The target is the DsrE protein.

Target sequence: MAKKKVVSIIKSNPFGWKTFEALRQAVGMALDHQVSVVFMRDGVFALTNWNPNLIGVPSFDKSIEALGMLNARIIVNKECLGDRGITKLKDFGVEIEILSKNEICQIINEAEVVITW

Starting binder sequence: MSPAEELLERLENEPDDELVVASIVLMPKEGEPTVVDINLPEGGVGSVEDYEEFAEEVFEIADALIEQASNN

Co-folded model of the target and the binder:
């Protein structure tokens, strides 16, 4: 059985519950599938340097580290970072790809399943 | 416009809808994508555990759809 190509898009801001749960689910899918996680719109704030525990949300560090260990791609939209004035991302110790809208469109075009949060 | 371009444009312009937990989009090689929305119940939910349940439901549906595609 070949792996399927799954894209998980996180567009919701990280100050609610969705971002942590979306990342946890992406780790689960990456065990069996080729997963790309794409942060766009206000979802990009998940990758900035702040402490989720201050608002009762578990840290994203373990899920992001696990995605890196499972060779999932972690992608953030370049234009969304620029629009929000974000110039530096938190160092999670894993590769984070900063891609344009057109590059992300190509990734989605090759996906078999897309999940948007 | 391709289905991927249409999806991305929609995601960029769609207002946030707190009642929609997640959407699962099946991307066929030809034809129109199939969209399954997972919504909160009307009136919302009362606890963090309820949000975890909805996220788990999204995972279960996505996993089932991926498995179905693998068998065909």
């Amino acid at each position: 059985m070949a792996k399927k190509k799954v894209v998980s898009i996180i567009k919701s801001n990280p100050f609610g519950w969705k971002t942590f749960e979306a990342l946890r689910q992406a780790v689960g899918m990456a065990l069996d599938h080729q997963v790309s996680v794409v942060f766009m719109r206000d979802g990009v704030f998940a990758l900035t340097n702040w402490n989720p525990n201050l608002i009762g949300v578990p840290s994203f560090d373990k899920s992001i580290e696990a995605l890196g260990m499972l060779n999932a791609r972690i992608i953030v939209n370049k234009e969304c970072l620029g629009d929000r004035g974000i110039t530096k991302l938190k160092d999670f110790g894993v590769e984070i790809e900063i891609l344009s809208k057109n590059e992300i469109c190509q990734i989605i075009n090759e996906a078999e399943v897309v999940i948007t949060w | 416009m391709s289905p991927a371009e249409e999806l991305l444009e929609r995601l960029e312009n769609e207002p946030d809808d707190e009642l929609v937990v997640a959407s699962i989009v099946l991307m066929p090689k030809e034809g129109e994508p199939t969209v399954v929305d997972i919504n909160l119940p009307e009136g919302g939910v009362g606890s963090v555990e309820d949000y975890e349940e909805f996220a788990e439901e999204v995972f279960e549906i996505a996993d089932a759809l991926i498995e179905q595609a693998s068998n065909n």

All structures and outcomes here are computed rather than measured, so real binding may differ.

## L7V and M27K

What is your call on L7V with M27K: keep, cut or indifferent?

Result: Cut; predicted binding worsens. In the starting binder, Leu7 and Met27 both rest against target Val114, and Met27 also touches target Ala111 and pairs its backbone with Glu112. The variant cannot be placed reliably on the target. Reduced nonpolar cover for Val114 is a possible cause, but neither change can be blamed individually.

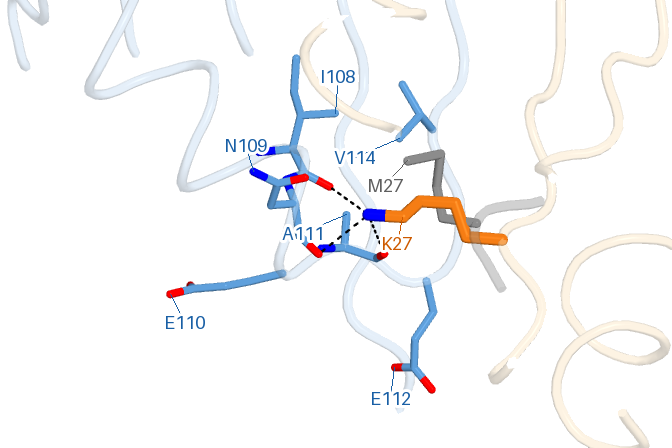
M27K, with the old side chain in gray, the new one in orange and target residues, including Ala111, Glu112 and Val114, in blue. Only one of the repeated predictions is pictured each time, with dashes for its possible hydrogen bonds; the description keeps to bonds found in a majority of the models.

## V45L

Should V45L be avoided?

Result: No, it greatly boosts predicted binding, and this variant becomes the parent for the next change. Neither valine nor leucine at this loop position makes lasting contact with the target, so the effect is probably indirect. Elsewhere, binder Leu8 gains contact with target Ile108, binder Phe54 meets target Trp17, and the backbone of binder Ile66 bonds to target Lys4. Binder Glu52 no longer sits near the like charge of target Glu21, though binder Met27 loses target Ala111.

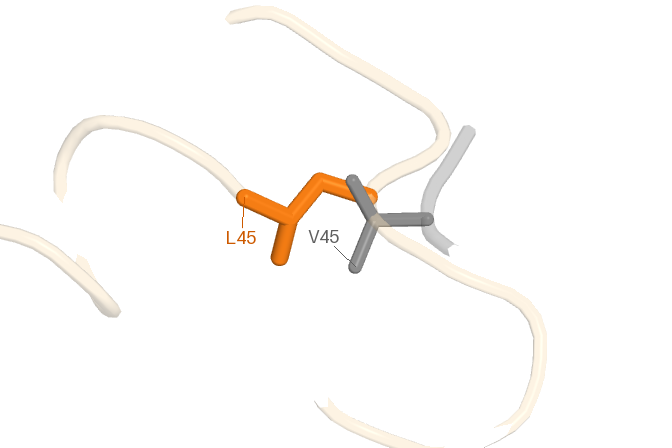
V45L, with no target residue near enough to draw.

## L8Y

Is the L8Y variant worse at binding the target than the parent?

Result: No, it is predicted to be about equivalent, and the parent stays. Leu8, in the binder's first helix, nestles among target Met40, Lys101, Ile104, Cys105 and Ile108. Tyrosine keeps these neighbours and adds a hydrogen bond to target Asn77, without a net benefit.

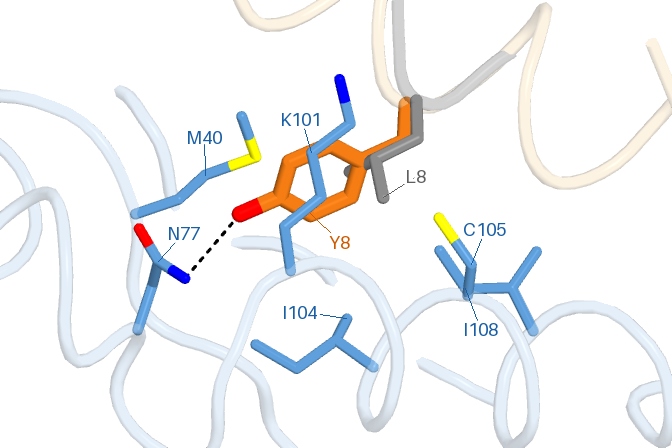
L8Y among target Met40, Asn77, Lys101, Ile104, Cys105 and Ile108.

## D16Y and A69E

Should D16Y and A69E go into an affinity-maturation round?

Result: No; together they undermine predicted binding. Binder loop residue Asp16 forms salt bridges with target Lys11 and Arg41, which tyrosine trades for packing and hydrogen bonds to the target backbone. Near the binder's end, Glu69 lies against target Lys4 and Val113, but backbone bonds from binder positions 66, 67 and 69 to Lys4 disappear. Either loss could explain the decline.

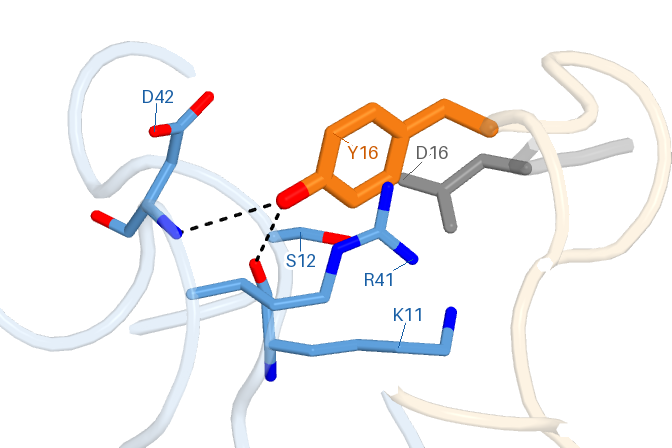
D16Y beside target Lys11, Ser12, Arg41 and Asp42.

## E12M and N71S

With E12M and N71S, would the binder hold the target more firmly?

Result: Yes, more firmly in the prediction, and both changes are carried forward. In the first helix, binder Glu12 touches target Met40 and forms a salt bridge with Lys101. Methionine gives up the bridge, keeps Met40 and reaches target Asn77 and Cys80, suggesting that a flexible nonpolar chain suits this patch. Binder Ser71 loses asparagine's faint contact with target Glu112. The contributions of the two changes cannot be separated.

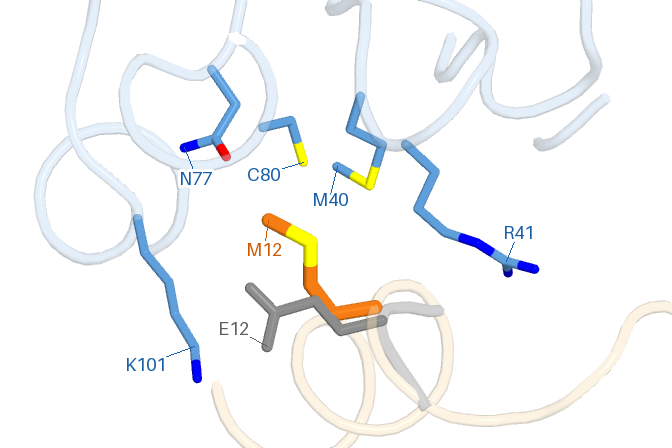
E12M near target Met40, Asn77, Cys80 and Lys101.

## S23L and N72Y

Which tag fits the variant with S23L and N72Y: better, worse or tie?

Result: Worse, by a large predicted margin. Position 23 in the binder's strand keeps its backbone pairing with target Thr116, but binder Ala22 loses target Trp117 and binder Val25 no longer packs against target Val114. Binder position 72 has no stable contact before or after. The bulkier leucine may disturb how the strand lies, although it is not tested alone.

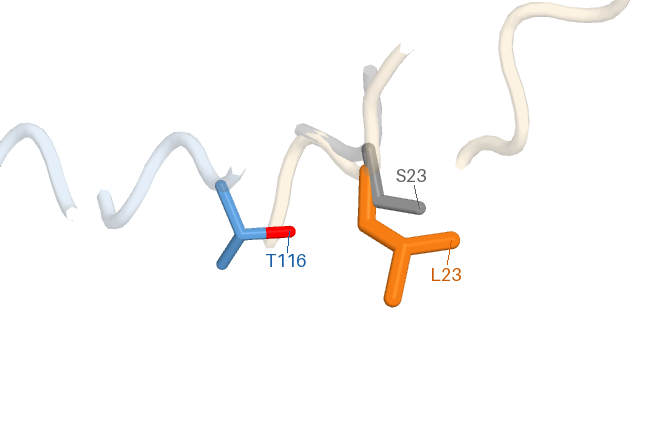
S23L next to target Thr116.

## F59T and S71N

Would you keep F59T with S71N, cut the pair, or be indifferent?

Result: Cut; modelled binding weakens. Phe59, in the binder's second helix, spreads across target Gln25, Gly28 and Met29. Threonine hydrogen-bonds to Gln25 but reaches neither of the others, so lost ring coverage is a plausible cause. Several backbone bonds to the target also vanish. Binder position 71 has no persistent contact in either form.

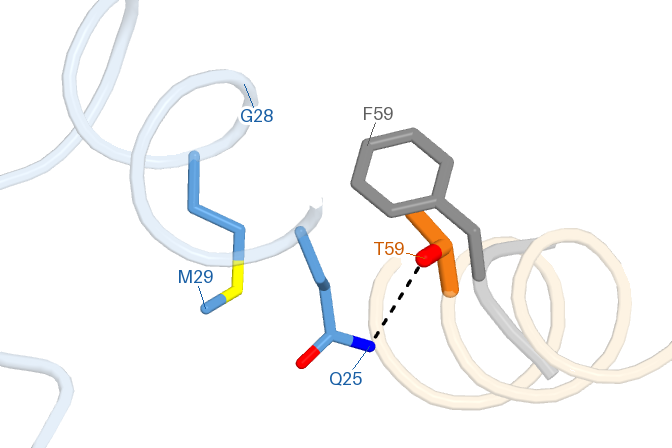
F59T facing target Gln25, Gly28 and Met29.

## V58I and E67A

Are V58I and E67A changes to avoid?

Result: No, together they improve predicted binding, and the variant becomes the parent. Both sit in the binder's second helix. Ile58 leans on target Trp117 as valine does, and Ala67 retains the backbone bond to target Lys4, which needs no particular side chain. Isoleucine may fit the tryptophan more snugly, but the contacts do not explain the gain or assign it to either change.

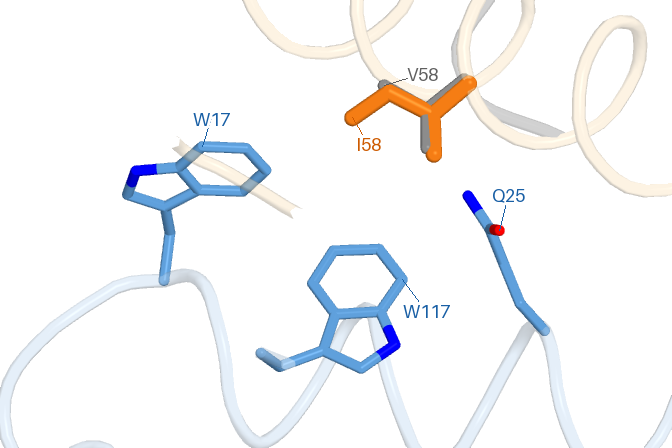
V58I with target Trp17, Gln25 and Trp117.

## L8Y and V20I

Does the variant with L8Y and V20I bind less well than the parent?

Result: Yes, it is predicted to be worse. Binder Tyr8 again bonds to target Asn77, and binder loop position 20 goes from grazing target Lys18 to making a backbone hydrogen bond with it. Meanwhile, binder Asp16 loses its salt bridge to target Lys11, which may offset those additions.

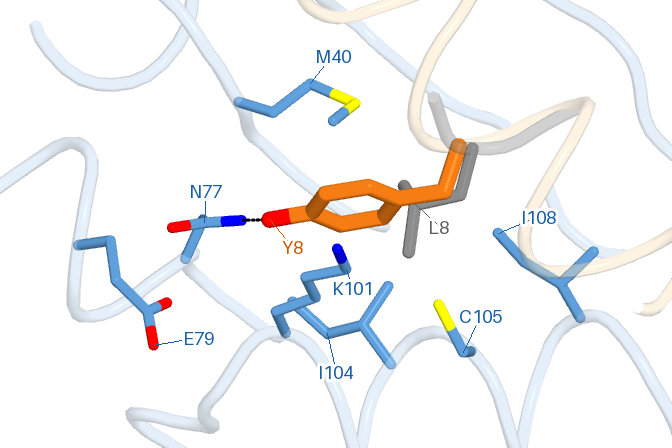
L8Y with target residues including Met40, Asn77, Glu79 and Ile104.

## A55Y

Does A55Y belong in an affinity-maturation round?

Result: It is optional; predicted binding hardly moves, and the parent keeps alanine. In the second helix, binder Ala55 touches target Glu21 and makes a backbone bond to Gln25. Tyrosine preserves both and reaches target Trp117, but binder Val21 and Phe54 lose target Trp17. The gain at one tryptophan may cancel the loss at the other.

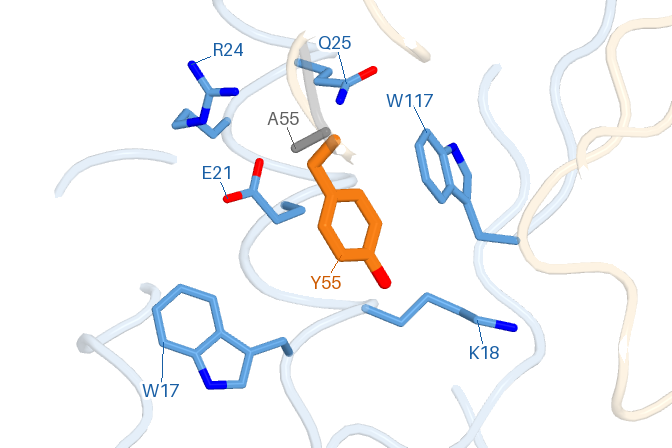
A55Y near target Trp17, Glu21, Gln25 and Trp117.

## L11I

Would L11I give the binder a firmer hold?

Result: No, the modelled hold is about as firm as before, so leucine stays. Binder Leu11, in the first helix, contacts target Ile9, Lys11 and Thr116 and makes a backbone bond to Arg41. Isoleucine, equally large and nonpolar, retains all but the Lys11 contact.

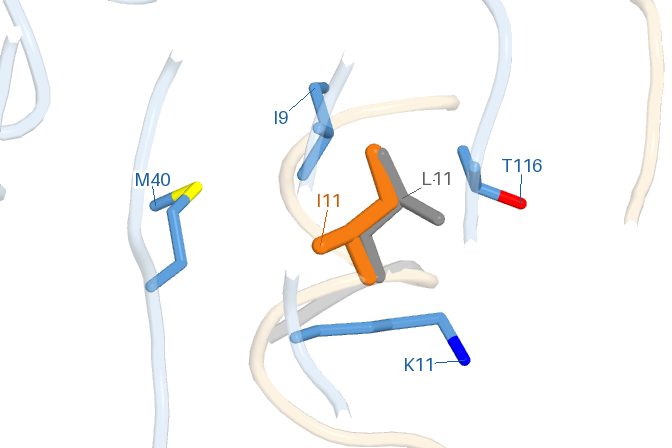
L11I among target Ile9, Lys11, Met40 and Thr116.

## L8Y and L11V

Better, worse or tie: how would you tag L8Y with L11V?

Result: Worse, as predicted against the parent. Binder Tyr8 gains target Asn77 but loses Ile108, while the shorter Val11 exchanges target Thr116 for Met40. The bridge from binder Asp16 to target Lys11 also breaks. The first helix may sit less well, but valine's own effect is unresolved.

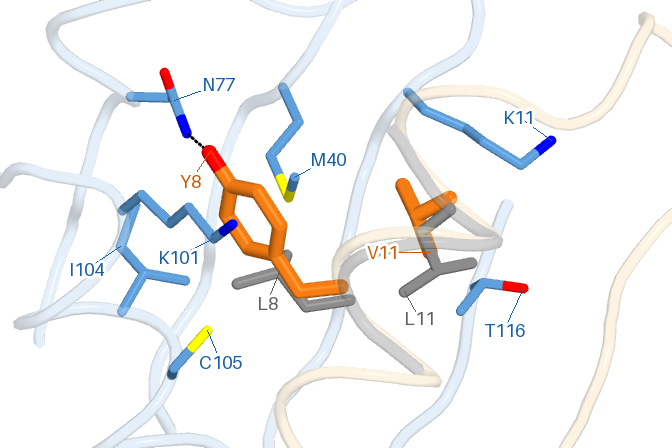
L8Y and L11V with target residues including Lys11, Met40, Asn77 and Thr116.

## L8Y on the current parent

What about L8Y alone on this parent: keep, cut or indifferent?

Result: Cut; computed binding worsens. Tyrosine retains leucine's neighbours and bonds to target Asn77, and binder Met12 now meets target Arg41, but binder Asp16 loses target Lys11. Because the same change is neutral on an earlier parent, its cost seems to depend on the rest of the binder, perhaps on nearby Met12.

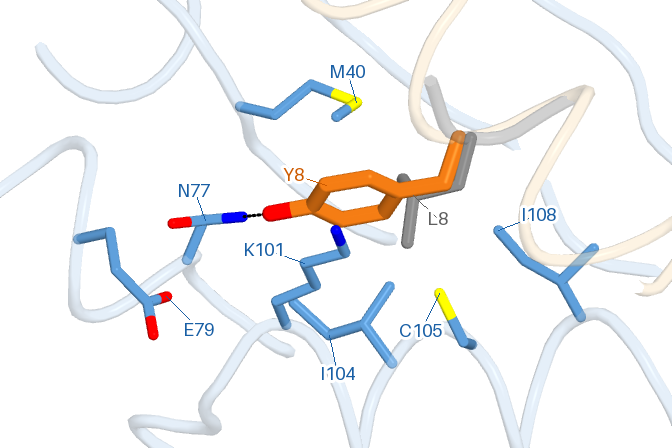
L8Y surrounded by target residues including Met40, Asn77, Lys101 and Ile108.

## S2T

Is there reason to avoid S2T?

Result: Not necessarily; it is neutral in the prediction and is not carried forward. Serine and threonine are both small and polar, and neither engages the target steadily from this spot at the start of the binder.

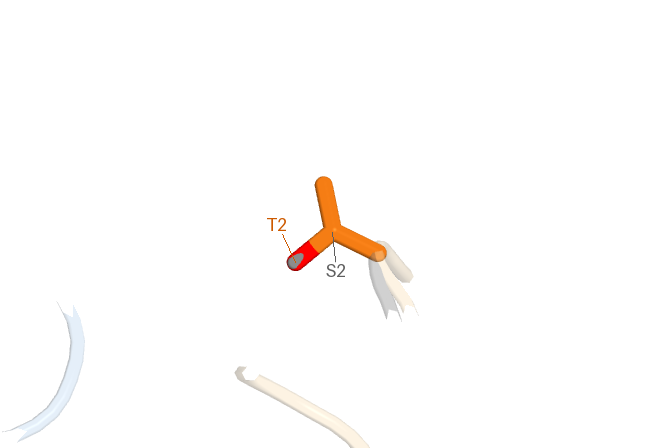
S2T, with no target residue close enough to show.

## L8Y and Q68K

Is the variant with L8Y and Q68K a poorer binder than the parent?

Result: Yes, its predicted binding is worse. Position 68, in the binder's second helix, only brushes target Lys4 as either residue. Binder Tyr8 repeats its bond to target Asn77 and is the likelier cause, given its effect alone. Here the salt bridges of binder Asp16 survive, so their disruption cannot explain every setback with tyrosine.

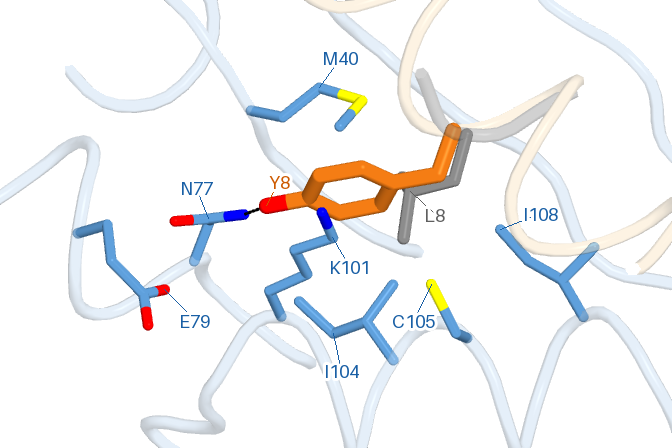
L8Y beside target residues including Asn77, Ile104, Cys105 and Ile108.

## A62L

Should affinity maturation include A62L?

Result: It is optional; computed binding seems unaffected, and alanine remains. Binder Ala62, in the second helix, scarcely reaches target Ile115, whereas leucine presses against both Ile115 and Gln25. Other contacts are reshuffled: binder Val21 gains target Trp117 as binder Ile58 loses it, and binder Ile24 loses target Ile115. The extra bulk appears to redistribute packing without improving it.

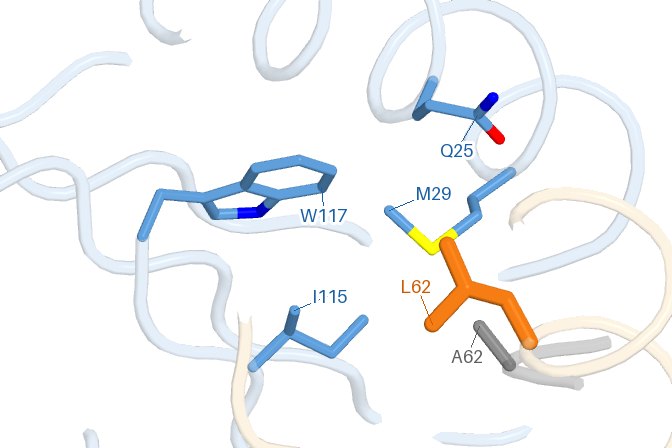
A62L near target Gln25, Met29, Ile115 and Trp117.

## I24V and F59Q

Would the binder grip more tightly with I24V and F59Q?

Result: No, it is expected to grip less tightly. In the binder's strand, Val24 keeps isoleucine's contact with target Ile115, although binder Leu26 loses target Val113. Binder Gln59 touches target Gln25 but leaves Gly28 and Met29 uncovered. The parallel with threonine suggests that the phenylalanine ring matters, though neither replacement is tested alone.

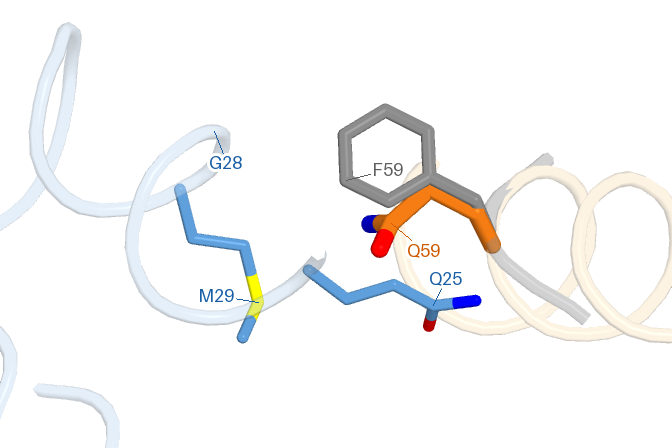
F59Q opposite target Gln25, Gly28 and Met29.

## E56K

How would you label the E56K variant: better, worse or tie?

Result: A predicted tie, so the parent stands. Binder Glu56, in the second helix, forms a salt bridge with target Arg24 in the starting design but only skims it in this parent. Lysine makes no lasting contact, and there is apparently little left to lose by reversing the charge.

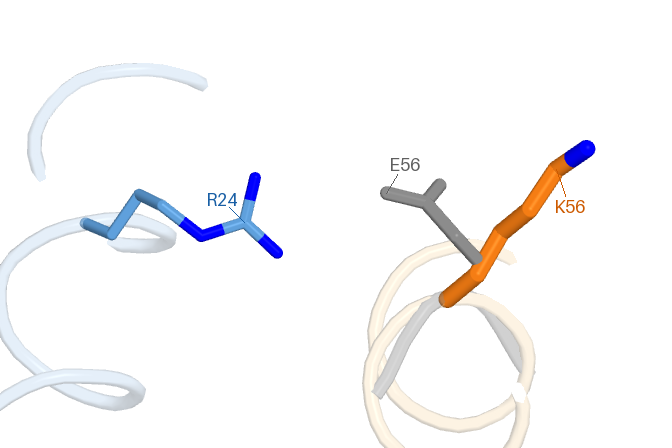
E56K near target Arg24.

## What the target favors

The best design overall carries E12M, V45L, V58I, E67A and N71S. It is predicted to bind far better than the start, with a confidently modelled interface.

Final binder sequence: MSPAEELLERLMNEPDDELVVASIVLMPKEGEPTVVDINLPEGGLGSVEDYEEFAEEIFEIADALIAQASSN

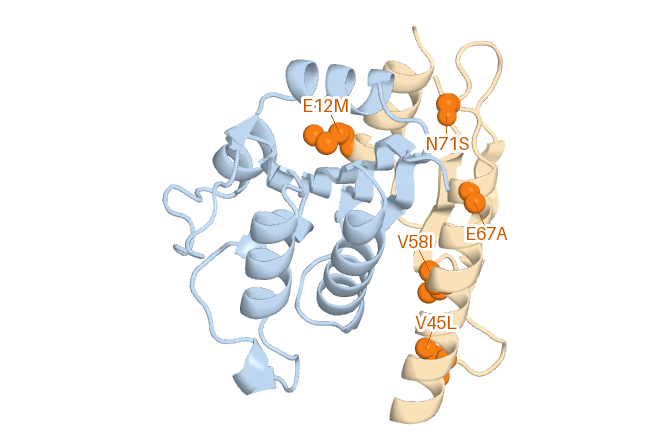
The final complex, with the target in pale blue, the binder in pale orange and side chains that differ from the start as orange spheres.

The predictions favor a binder strand whose backbone, at Ser23, Val25 and the adjoining Met27, pairs with target Thr116, Val114 and Glu112, with a helix contributing on each flank. In the first helix, they favor nonpolar, nonaromatic side chains: leucine at 8 against target Met40, Ile104 and Ile108, leucine or isoleucine at 11, and probably methionine at 12. In the following loop, aspartate at 16 complements the positive charges of target Lys11 and Arg41.

In the second helix, the favored design sets Tyr51 and Phe54 against target Trp17, Ile58 against target Trp117, and the broad ring of Phe59 over target Gly28 and Met29. Binder Ile66 adds nonpolar packing, while the backbone around it holds target Lys4. Leucine at binder position 45 brings the largest predicted gain without steady contact of its own, so positions off the interface deserve attention too.

The predictions argue against tyrosine at binder position 8, despite its extra hydrogen bond. With less certainty, because the changes come in pairs, they also disfavor bulk at 23, polar replacements at 59, loss of the charge at 16, and L7V with M27K. Larger side chains at 55 and 62 are tolerated but bring no predicted advantage.